Client: The target is protease synthase and sporulation negative regulatory protein PAI 1, from Bacteroidota.

Target sequence: MTNFQIKRVTPNNLDELQTISRITFHETFAGDNSPEDMNKYLDEEFSAGKLNKELKDRNTQFYFATLKNKIIGYLKINFGPSQTELQNENAVEIERIYVLKAYHGKNPGQLLYQKALEIALQKKVDFIWLGVWEHNLRAIHFYKKNGFVAFDKHLFKLGDDDQTDIMMKLSLDHKTGSVNSDNSRS

Starting minibinder sequence: MTLKEAAELFGASADDEIEEIEQNGNVIAYKIRFTNPDTGKEYALILILEYDDPDDDEGTLIKWKLVKL

In silico complex, binder last:
């Protein structure tokens, strides 16, 4: 039995958060982008200043996935005005779920997702949503298995190239604290 | 991921202090000492990479630890 644990990230974990976020982003996108484009994005989106501001934002939360106290992945979720799109007070955004490549297929992503779902249910929002890069087929399959359905597409720039995110959502029945089963038929 | 790529993610160069500290078969542990350019903090980054091909410089990162100096 694998003993993955999920724990809340605090500002005291800034250096560790920066480390895992830059590593997992590189593992995901470096094969398809120039080093210059990668470095520009890493410097803009994963700087210590930006991550520290987000760690102190009441509308943003981060979680680590750990195995025997070693950090192997992380989750970023956003609420209210801190969501990257929509900014619907009745929604929660999963902005990032990333796991070290060595642990793909060993369920830490499922546990990170389950934490995000738990929080969305606790906040009694109408839906949980995310954008996923159109070529990230592993992530698309994962969210479809969890009942998410595509509802939009948005452009995302990495360097000079336009990339497409598929916007996906899962409707929630916040009256019962459970997932709305009708999402699986949309 | 190559060791050079891993070092560069933190503003370190391939010429920074890089030490192989342990090898067990196809799993190699490295220690990279450098200063985080964003924060000015000095630390050691311990990386444990697993290599499928002994002739390939690309490994899979399986564990890491950040040690503040």
């Amino acid at each position: 039995m694998t003993n993955f644990q999920i724990k809340r990230v605090t500002p005291n974990n800034l250096d560790e958060l920066q480390t895992i976020s830059r590593i997992t982003f590189h593992e995901t996108f470096a094969g398809d982008n120039s080093p210059e484009d990668m470095n520009k994005y890493l410097d803009e989106e994963f700087s210590a200043g930006k991550l520290n501001k987000e760690l102190k934002d009441r509308n943003t939360q981060f979680y680590f996935a750990t195995l025997k106290n070693k950090i192997i992945g992380y989750l970023k979720i956003n609420f209210g005005p801190s969501q990257t799109e929509l900014q619907n007070e009745n929604a929660v955004e999963i902005e990032r779920i990333y796991v070290l490549k060595a642990y793909h297929g060993k369920n830490p992503g499922q546990l990170l997702y389950q934490k995000a779902l738990e929080i969305a249910l606790q906040k009694k929002v109408d839906f949980i949503w995310l954008g996923v890069w159109e070529h990230n087929l592993r992530a698309i399959h994962f969210y479809k298995k969890n009942g998410f359905v595509a509802f939009d597409k948005h452009l995302f720039k990495l360097g000079d190239d336009d990339q497409t995110d598929i916007m996906m959502k899962l409707s929630l029945d916040h009256k019962t604290g459970s997932v709305n089963s009708d999402n699986s038929r949309s | 991921m190559t060791l050079k790529e891993a070092a560069e993610l933190f503003g370190a160069s391939a010429d920074d202090e890089i030490e192989e500290i342990e090898q067990n078969g196809n799993v190699i542990a490295y220690k990279i000492r450098f200063t985080n350019p964003d924060t000015g903090k000095e630390y050691a980054l311990i990386l444990i990479l697993e290599y499928d091909d002994p002739d390939d410089d690309e490994g899979t990162l399986i564990k890491w630890k950040l040690v503040k100096l």

Consultant: Every structure here is computed, and each verdict on binding is drawn from those predicted interfaces rather than from measurement.

Client: Is the edit D38S bad news for predicted binding?

Consultant: Yes, predicted binding weakens. The binder's loop residue Asp38 hydrogen-bonds to the target's Gln18 and the backbone of Ala48. With serine, the variant cannot be placed reliably, perhaps because a short, neutral hydroxyl cannot span both partners. The starting design remains the baseline.

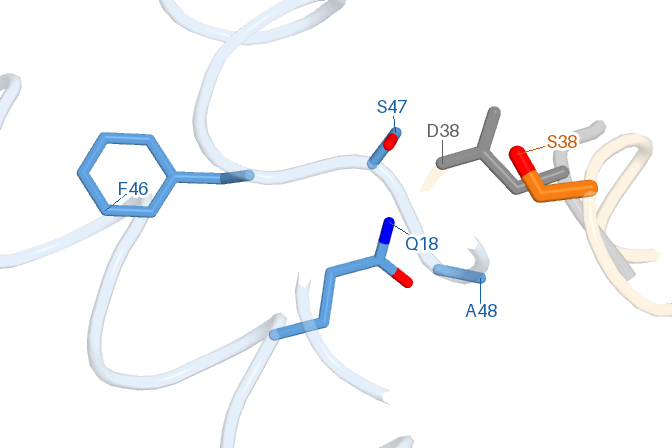
D38S near the target's Gln18 and Ala48, with the old side chain gray, the new one orange and target residues blue. Each close-up shows one of several predicted models, with close polar atoms joined by dashes; the description keeps to bonds found in a majority of the models.

Client: What would you expect from L45F?

Consultant: Expect weaker binding. Leu45, on the binder's third strand, only grazes the target's Thr19, yet phenylalanine leaves the binding position uncertain. The ring may crowd the binder's own packing.

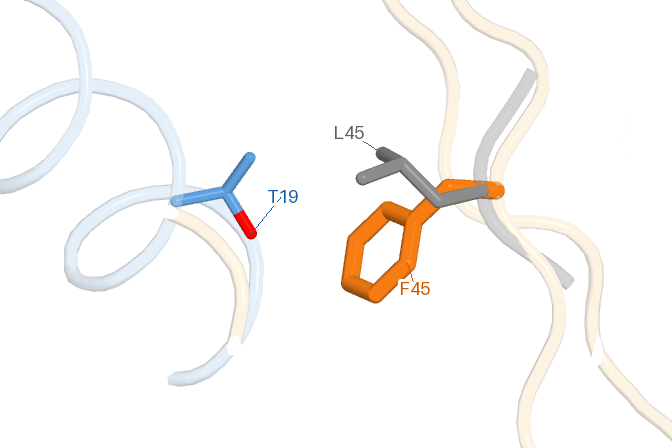
L45F overlaid on the earlier pose, beside the target's Thr19.

Client: What does L66T do to predicted affinity?

Consultant: It lowers it. Leu66, on the binder's fourth strand, rests against the target's Asp15. No dependable arrangement emerges with threonine, which probably covers too little of that surface.

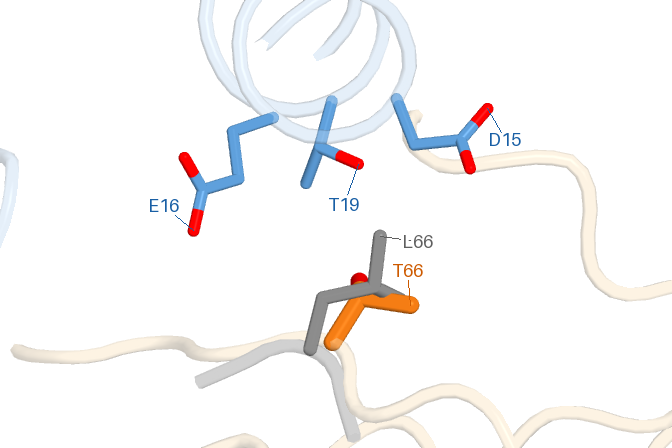
L66T overlaid on the earlier pose, near the target's Asp15, Glu16 and Thr19.

Client: Would you expect N36Q to help engage the target?

Consultant: No, it is predicted to hinder engagement. Asn36, on the binder's second strand, hydrogen-bonds to the target's Gln18. Glutamine offers the same amide on a longer arm, but the modelled complex becomes doubtful, suggesting that reach matters. The baseline is still the starting design.

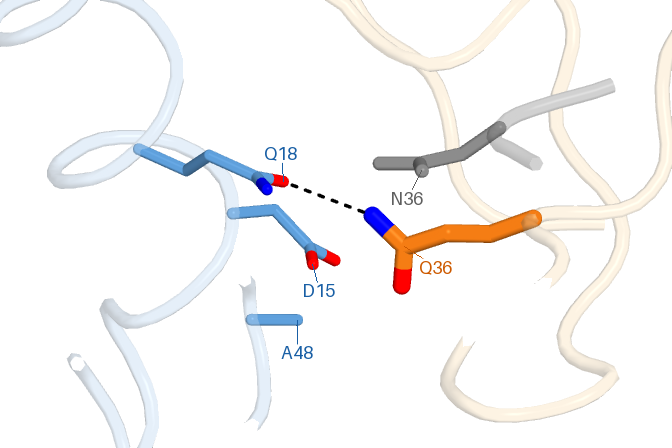
N36Q with the target's Asp15, Gln18 and Ala48.

Client: True or false: the F10V variant is predicted to bind less tightly than the baseline.

Consultant: False; it is predicted to bind much more tightly. Phe10, in the binder's first helix, packs against the target's Thr19 and Ile23, whereas valine just brushes Thr19. The binder's Asn36 gains a hydrogen bond to the target's Asp15 and its Leu66 meets Glu16, though its Ile62 leaves Ala102. Removing the ring may let the binder seat better. This variant becomes the baseline.

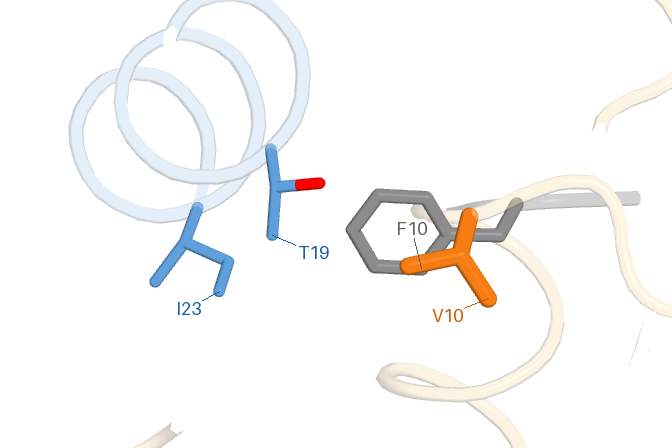
F10V beside the target's Thr19 and Ile23.

Client: Does T39K spell trouble in the predictions?

Consultant: Yes, predicted binding falls sharply. The binder's loop residue Thr39 lightly touches the target's Asp15 and Ala48, and lysine yields no trustworthy placement. Those slight contacts don't explain the loss, but a nearby acid evidently doesn't guarantee that a positive charge helps. The edit is dropped.

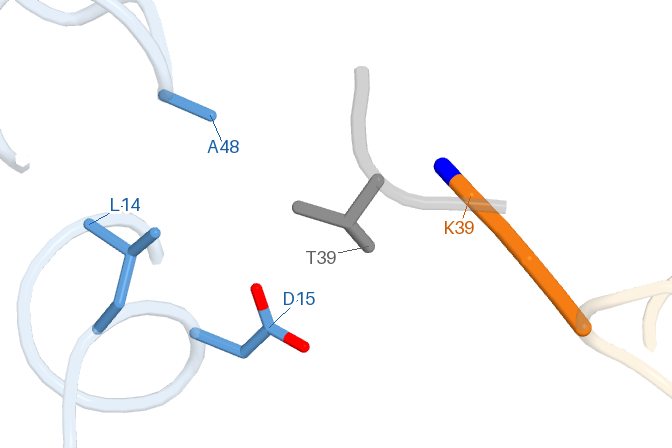
T39K overlaid on the earlier pose, near the target's Leu14, Asp15 and Ala48.

Client: What should I expect if Y43R is applied?

Consultant: Expect stronger binding. Tyr43, on the binder's third strand, packs and hydrogen-bonds against the target's Asp15. Arginine forms a salt bridge there instead, and the charge pairing seems to outweigh the loss of the bond from the binder's Asn36 to Asp15. Y43R joins F10V in the baseline.

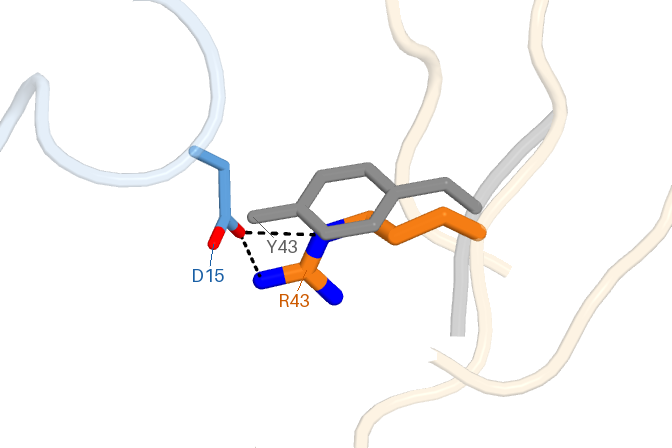
Y43R with the target's Asp15.

Client: How does K65E affect predicted affinity?

Consultant: It raises it. Lys65, on the binder's fourth strand, sits at the fringe of the target's Lys70, positive beside positive. Glutamate makes a salt bridge with it, presumably turning repulsion into attraction. K65E is carried forward too.

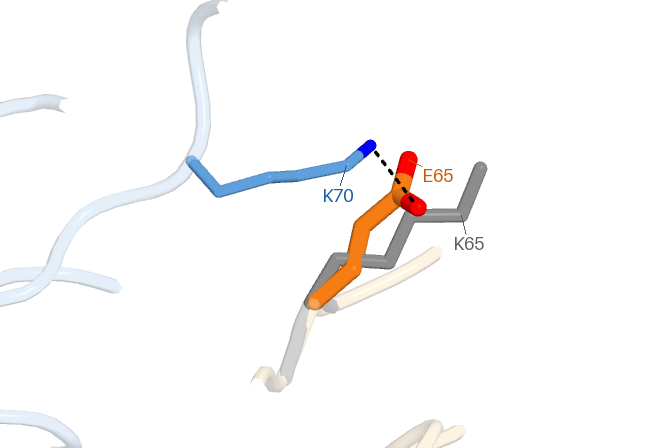
K65E with the target's Lys70.

Client: Should L9Q help engagement?

Consultant: No, it is predicted to hinder it greatly. Leu9, in the binder's first helix, packs against the target's Arg22, Ile23 and His26, with a backbone hydrogen bond to Arg22. Glutamine keeps all of these, and the binder's Met1 gains contact with His26, so the contacts alone don't explain it. Possibly a polar amide suits this partly greasy patch poorly. Leucine stays.

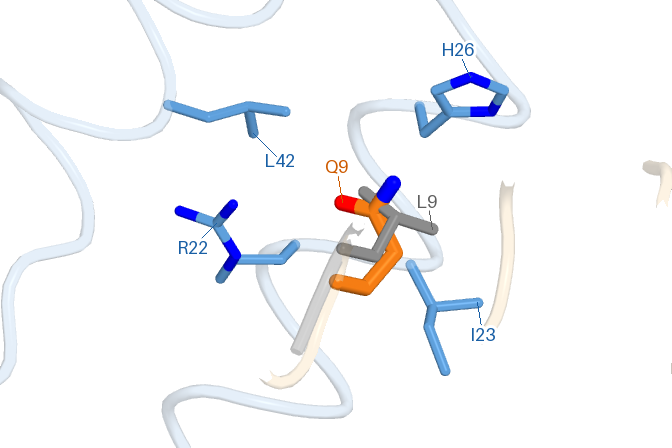
L9Q among the target's Arg22, Ile23, His26 and Leu42.

Client: True or false: the modelled D38A variant binds less tightly than the baseline.

Consultant: True, far less tightly in the prediction. Alanine loses Asp38's hydrogen bonds to the target's Gln18 and Ala48 backbone, and only skims Ala48. The binder's Asn36 also switches from the target's Gln18 to Asp15. Together with serine, this suggests the carboxylate anchors the loop, and Asp38 is retained.

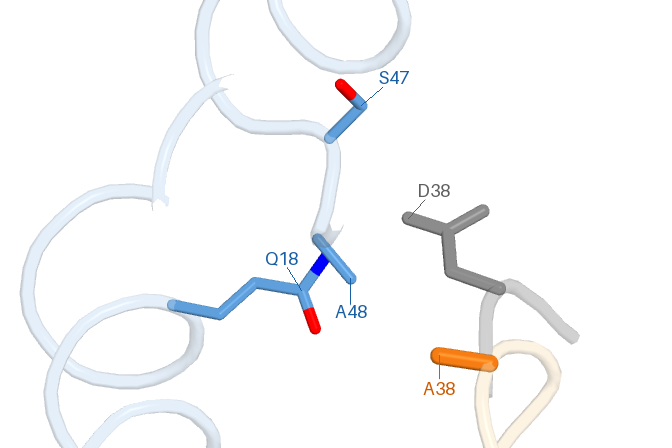
D38A near the target's Gln18, Ser47 and Ala48.

Client: Is E8K bad news for modelled binding?

Consultant: No, the prediction is neither good nor bad. Position 8, in the binder's first helix, makes only glancing contact with the target's Arg22 as either glutamate or lysine. It is probably too peripheral for the charge reversal to matter. The baseline keeps Glu8.

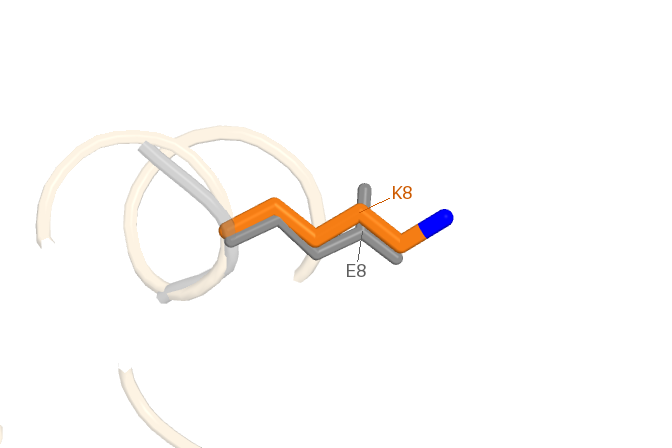
E8K, with no target residue near enough to draw.

Client: What would you expect with L45M?

Consultant: Expect much weaker binding. The binder's Leu45 still has only slight contact with the target's Thr19, and methionine leaves the docking unresolved. Since phenylalanine also fares poorly, being hydrophobic seems insufficient; leucine's shape may support the binder's fold. It stays.

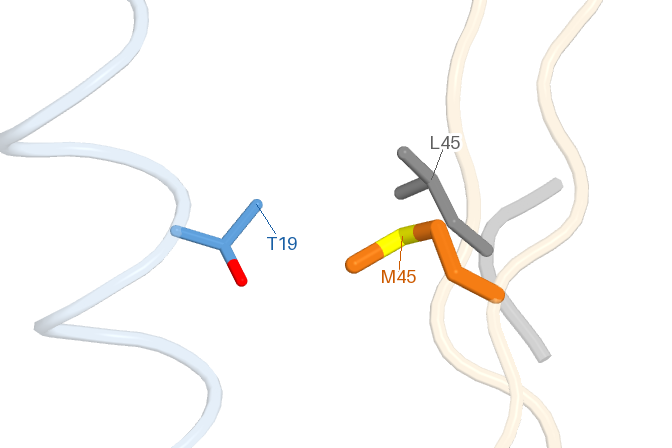
L45M beside the target's Thr19.

Client: What does L9D do to computed affinity?

Consultant: It lowers it steeply. Aspartate keeps the backbone bond to the target's Arg22 and adds a hydrogen bond to His26, but loses packing on Arg22 and Ile23. The binder's Val10 now packs on the target's Thr19, and its Lys63 on Lys70, without making up the difference. As with glutamine, polarity seems a poor trade for leucine, and the baseline holds.

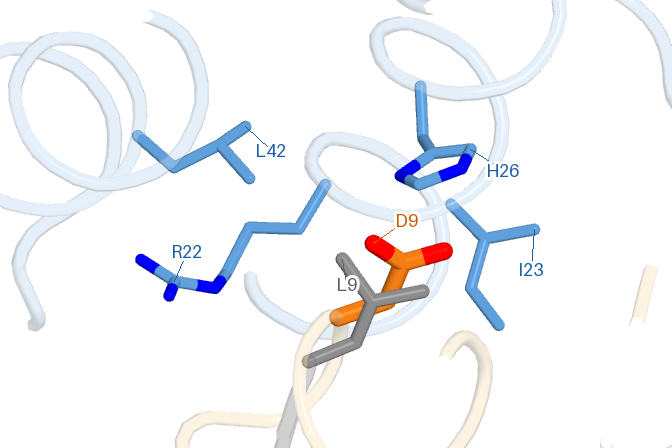
L9D among the target's Arg22, Ile23, His26 and Leu42.

Client: Would you expect W64R to aid engagement?

Consultant: No, the prediction is far weaker engagement. Trp64, on the binder's fourth strand, nestles against the target's Glu16, Thr19, Ile20 and Ile71, and hydrogen-bonds to the Ile71 backbone. Arginine gives no convincing complex. It can donate hydrogen bonds, but likely cannot replace the broad ring between those isoleucines. Tryptophan stays.

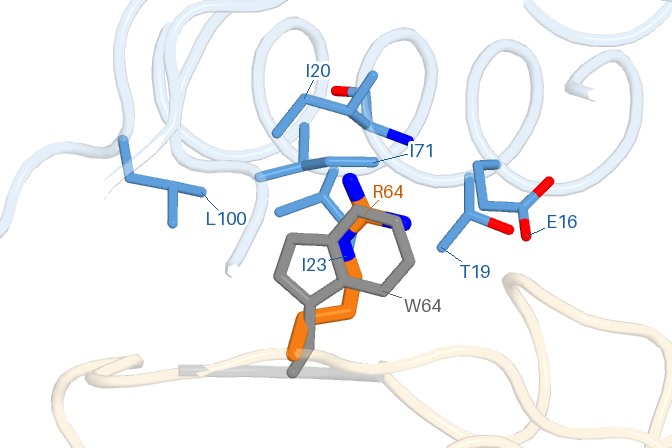
W64R overlaid on the earlier pose, among the target's Glu16, Thr19, Ile20 and Ile71.

Client: True or false: L61H loosens predicted binding relative to the baseline.

Consultant: True, and by a wide margin in the model. Leu61, on the binder's fourth strand, packs against the target's Ile23, while histidine holds no consistent contact. The binder's Asp38 and Ile62 lose their bonds to the target's Ala48 and Tyr103, although its Met1 picks up His26 and its Asn36 picks up Asp15. Losing a hydrophobic support may shift the whole binder. The edit is discarded.

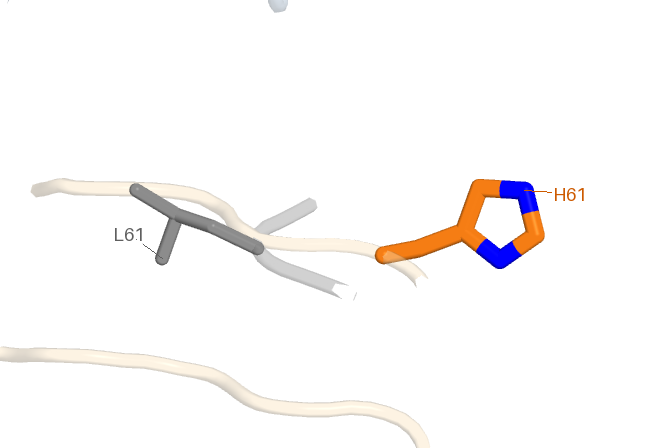
L61H, with the old binder overlaid on the new pose and no target residue close enough to show.

Client: Is I62V bad news for predicted binding?

Consultant: No, predicted binding is about the same. Position 62, on the binder's fourth strand, makes a backbone hydrogen bond to the target's Tyr103 with either residue, so trimming the side chain probably costs little. The baseline keeps Ile62.

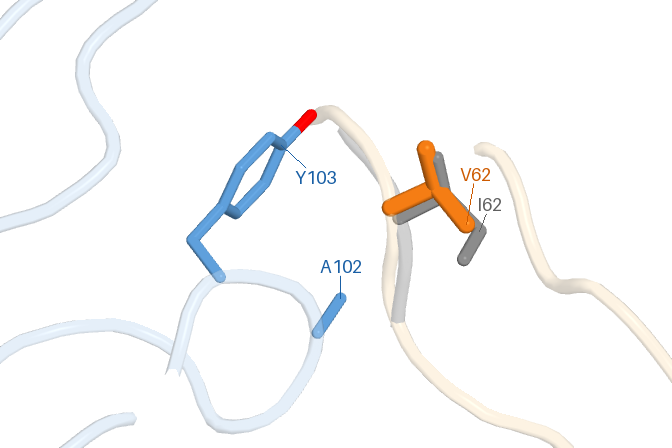
I62V near the target's Ala102 and Tyr103.

Client: Which design comes out best overall?

Consultant: The one carrying F10V, Y43R and K65E. It is predicted to bind far better than the start, and its interface is modelled with confidence.

Final sequence: MTLKEAAELVGASADDEIEEIEQNGNVIAYKIRFTNPDTGKERALILILEYDDPDDDEGTLIKWELVKL

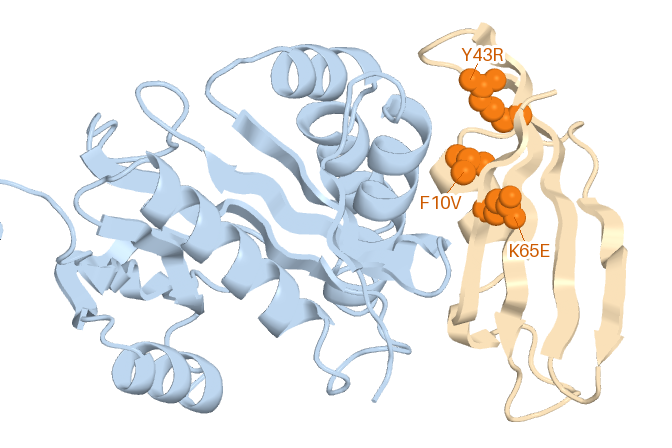
The whole final complex, with the target pale blue, the binder pale orange and side chains that differ from the start as orange spheres.

Client: What does this target want from a binder?

Consultant: The predictions favor hydrophobic packing along the target helix bearing Thr19, Ile20 and Ile23. On the binder, that means a broad aromatic at 64, which also reaches the target's Ile71, and leucines at 9, 61 and 66. Position 10 does better with compact valine than with phenylalanine.

Around that patch, they favor well-placed polar partners: the binder's Arg43 for the target's Asp15, its Glu65 for Lys70, its Asn36 for Gln18, and its Asp38 for Gln18 and the Ala48 backbone. Binder positions 8 and 62 tolerate the swaps tried.

They disfavor polar replacements at binder positions 9, 61, 64 and 66, shrinking Asp38 and lengthening Asn36. They also caution against treating lightly contacting residues as free to change, since lysine at 39 and phenylalanine or methionine at 45 all weaken predicted binding.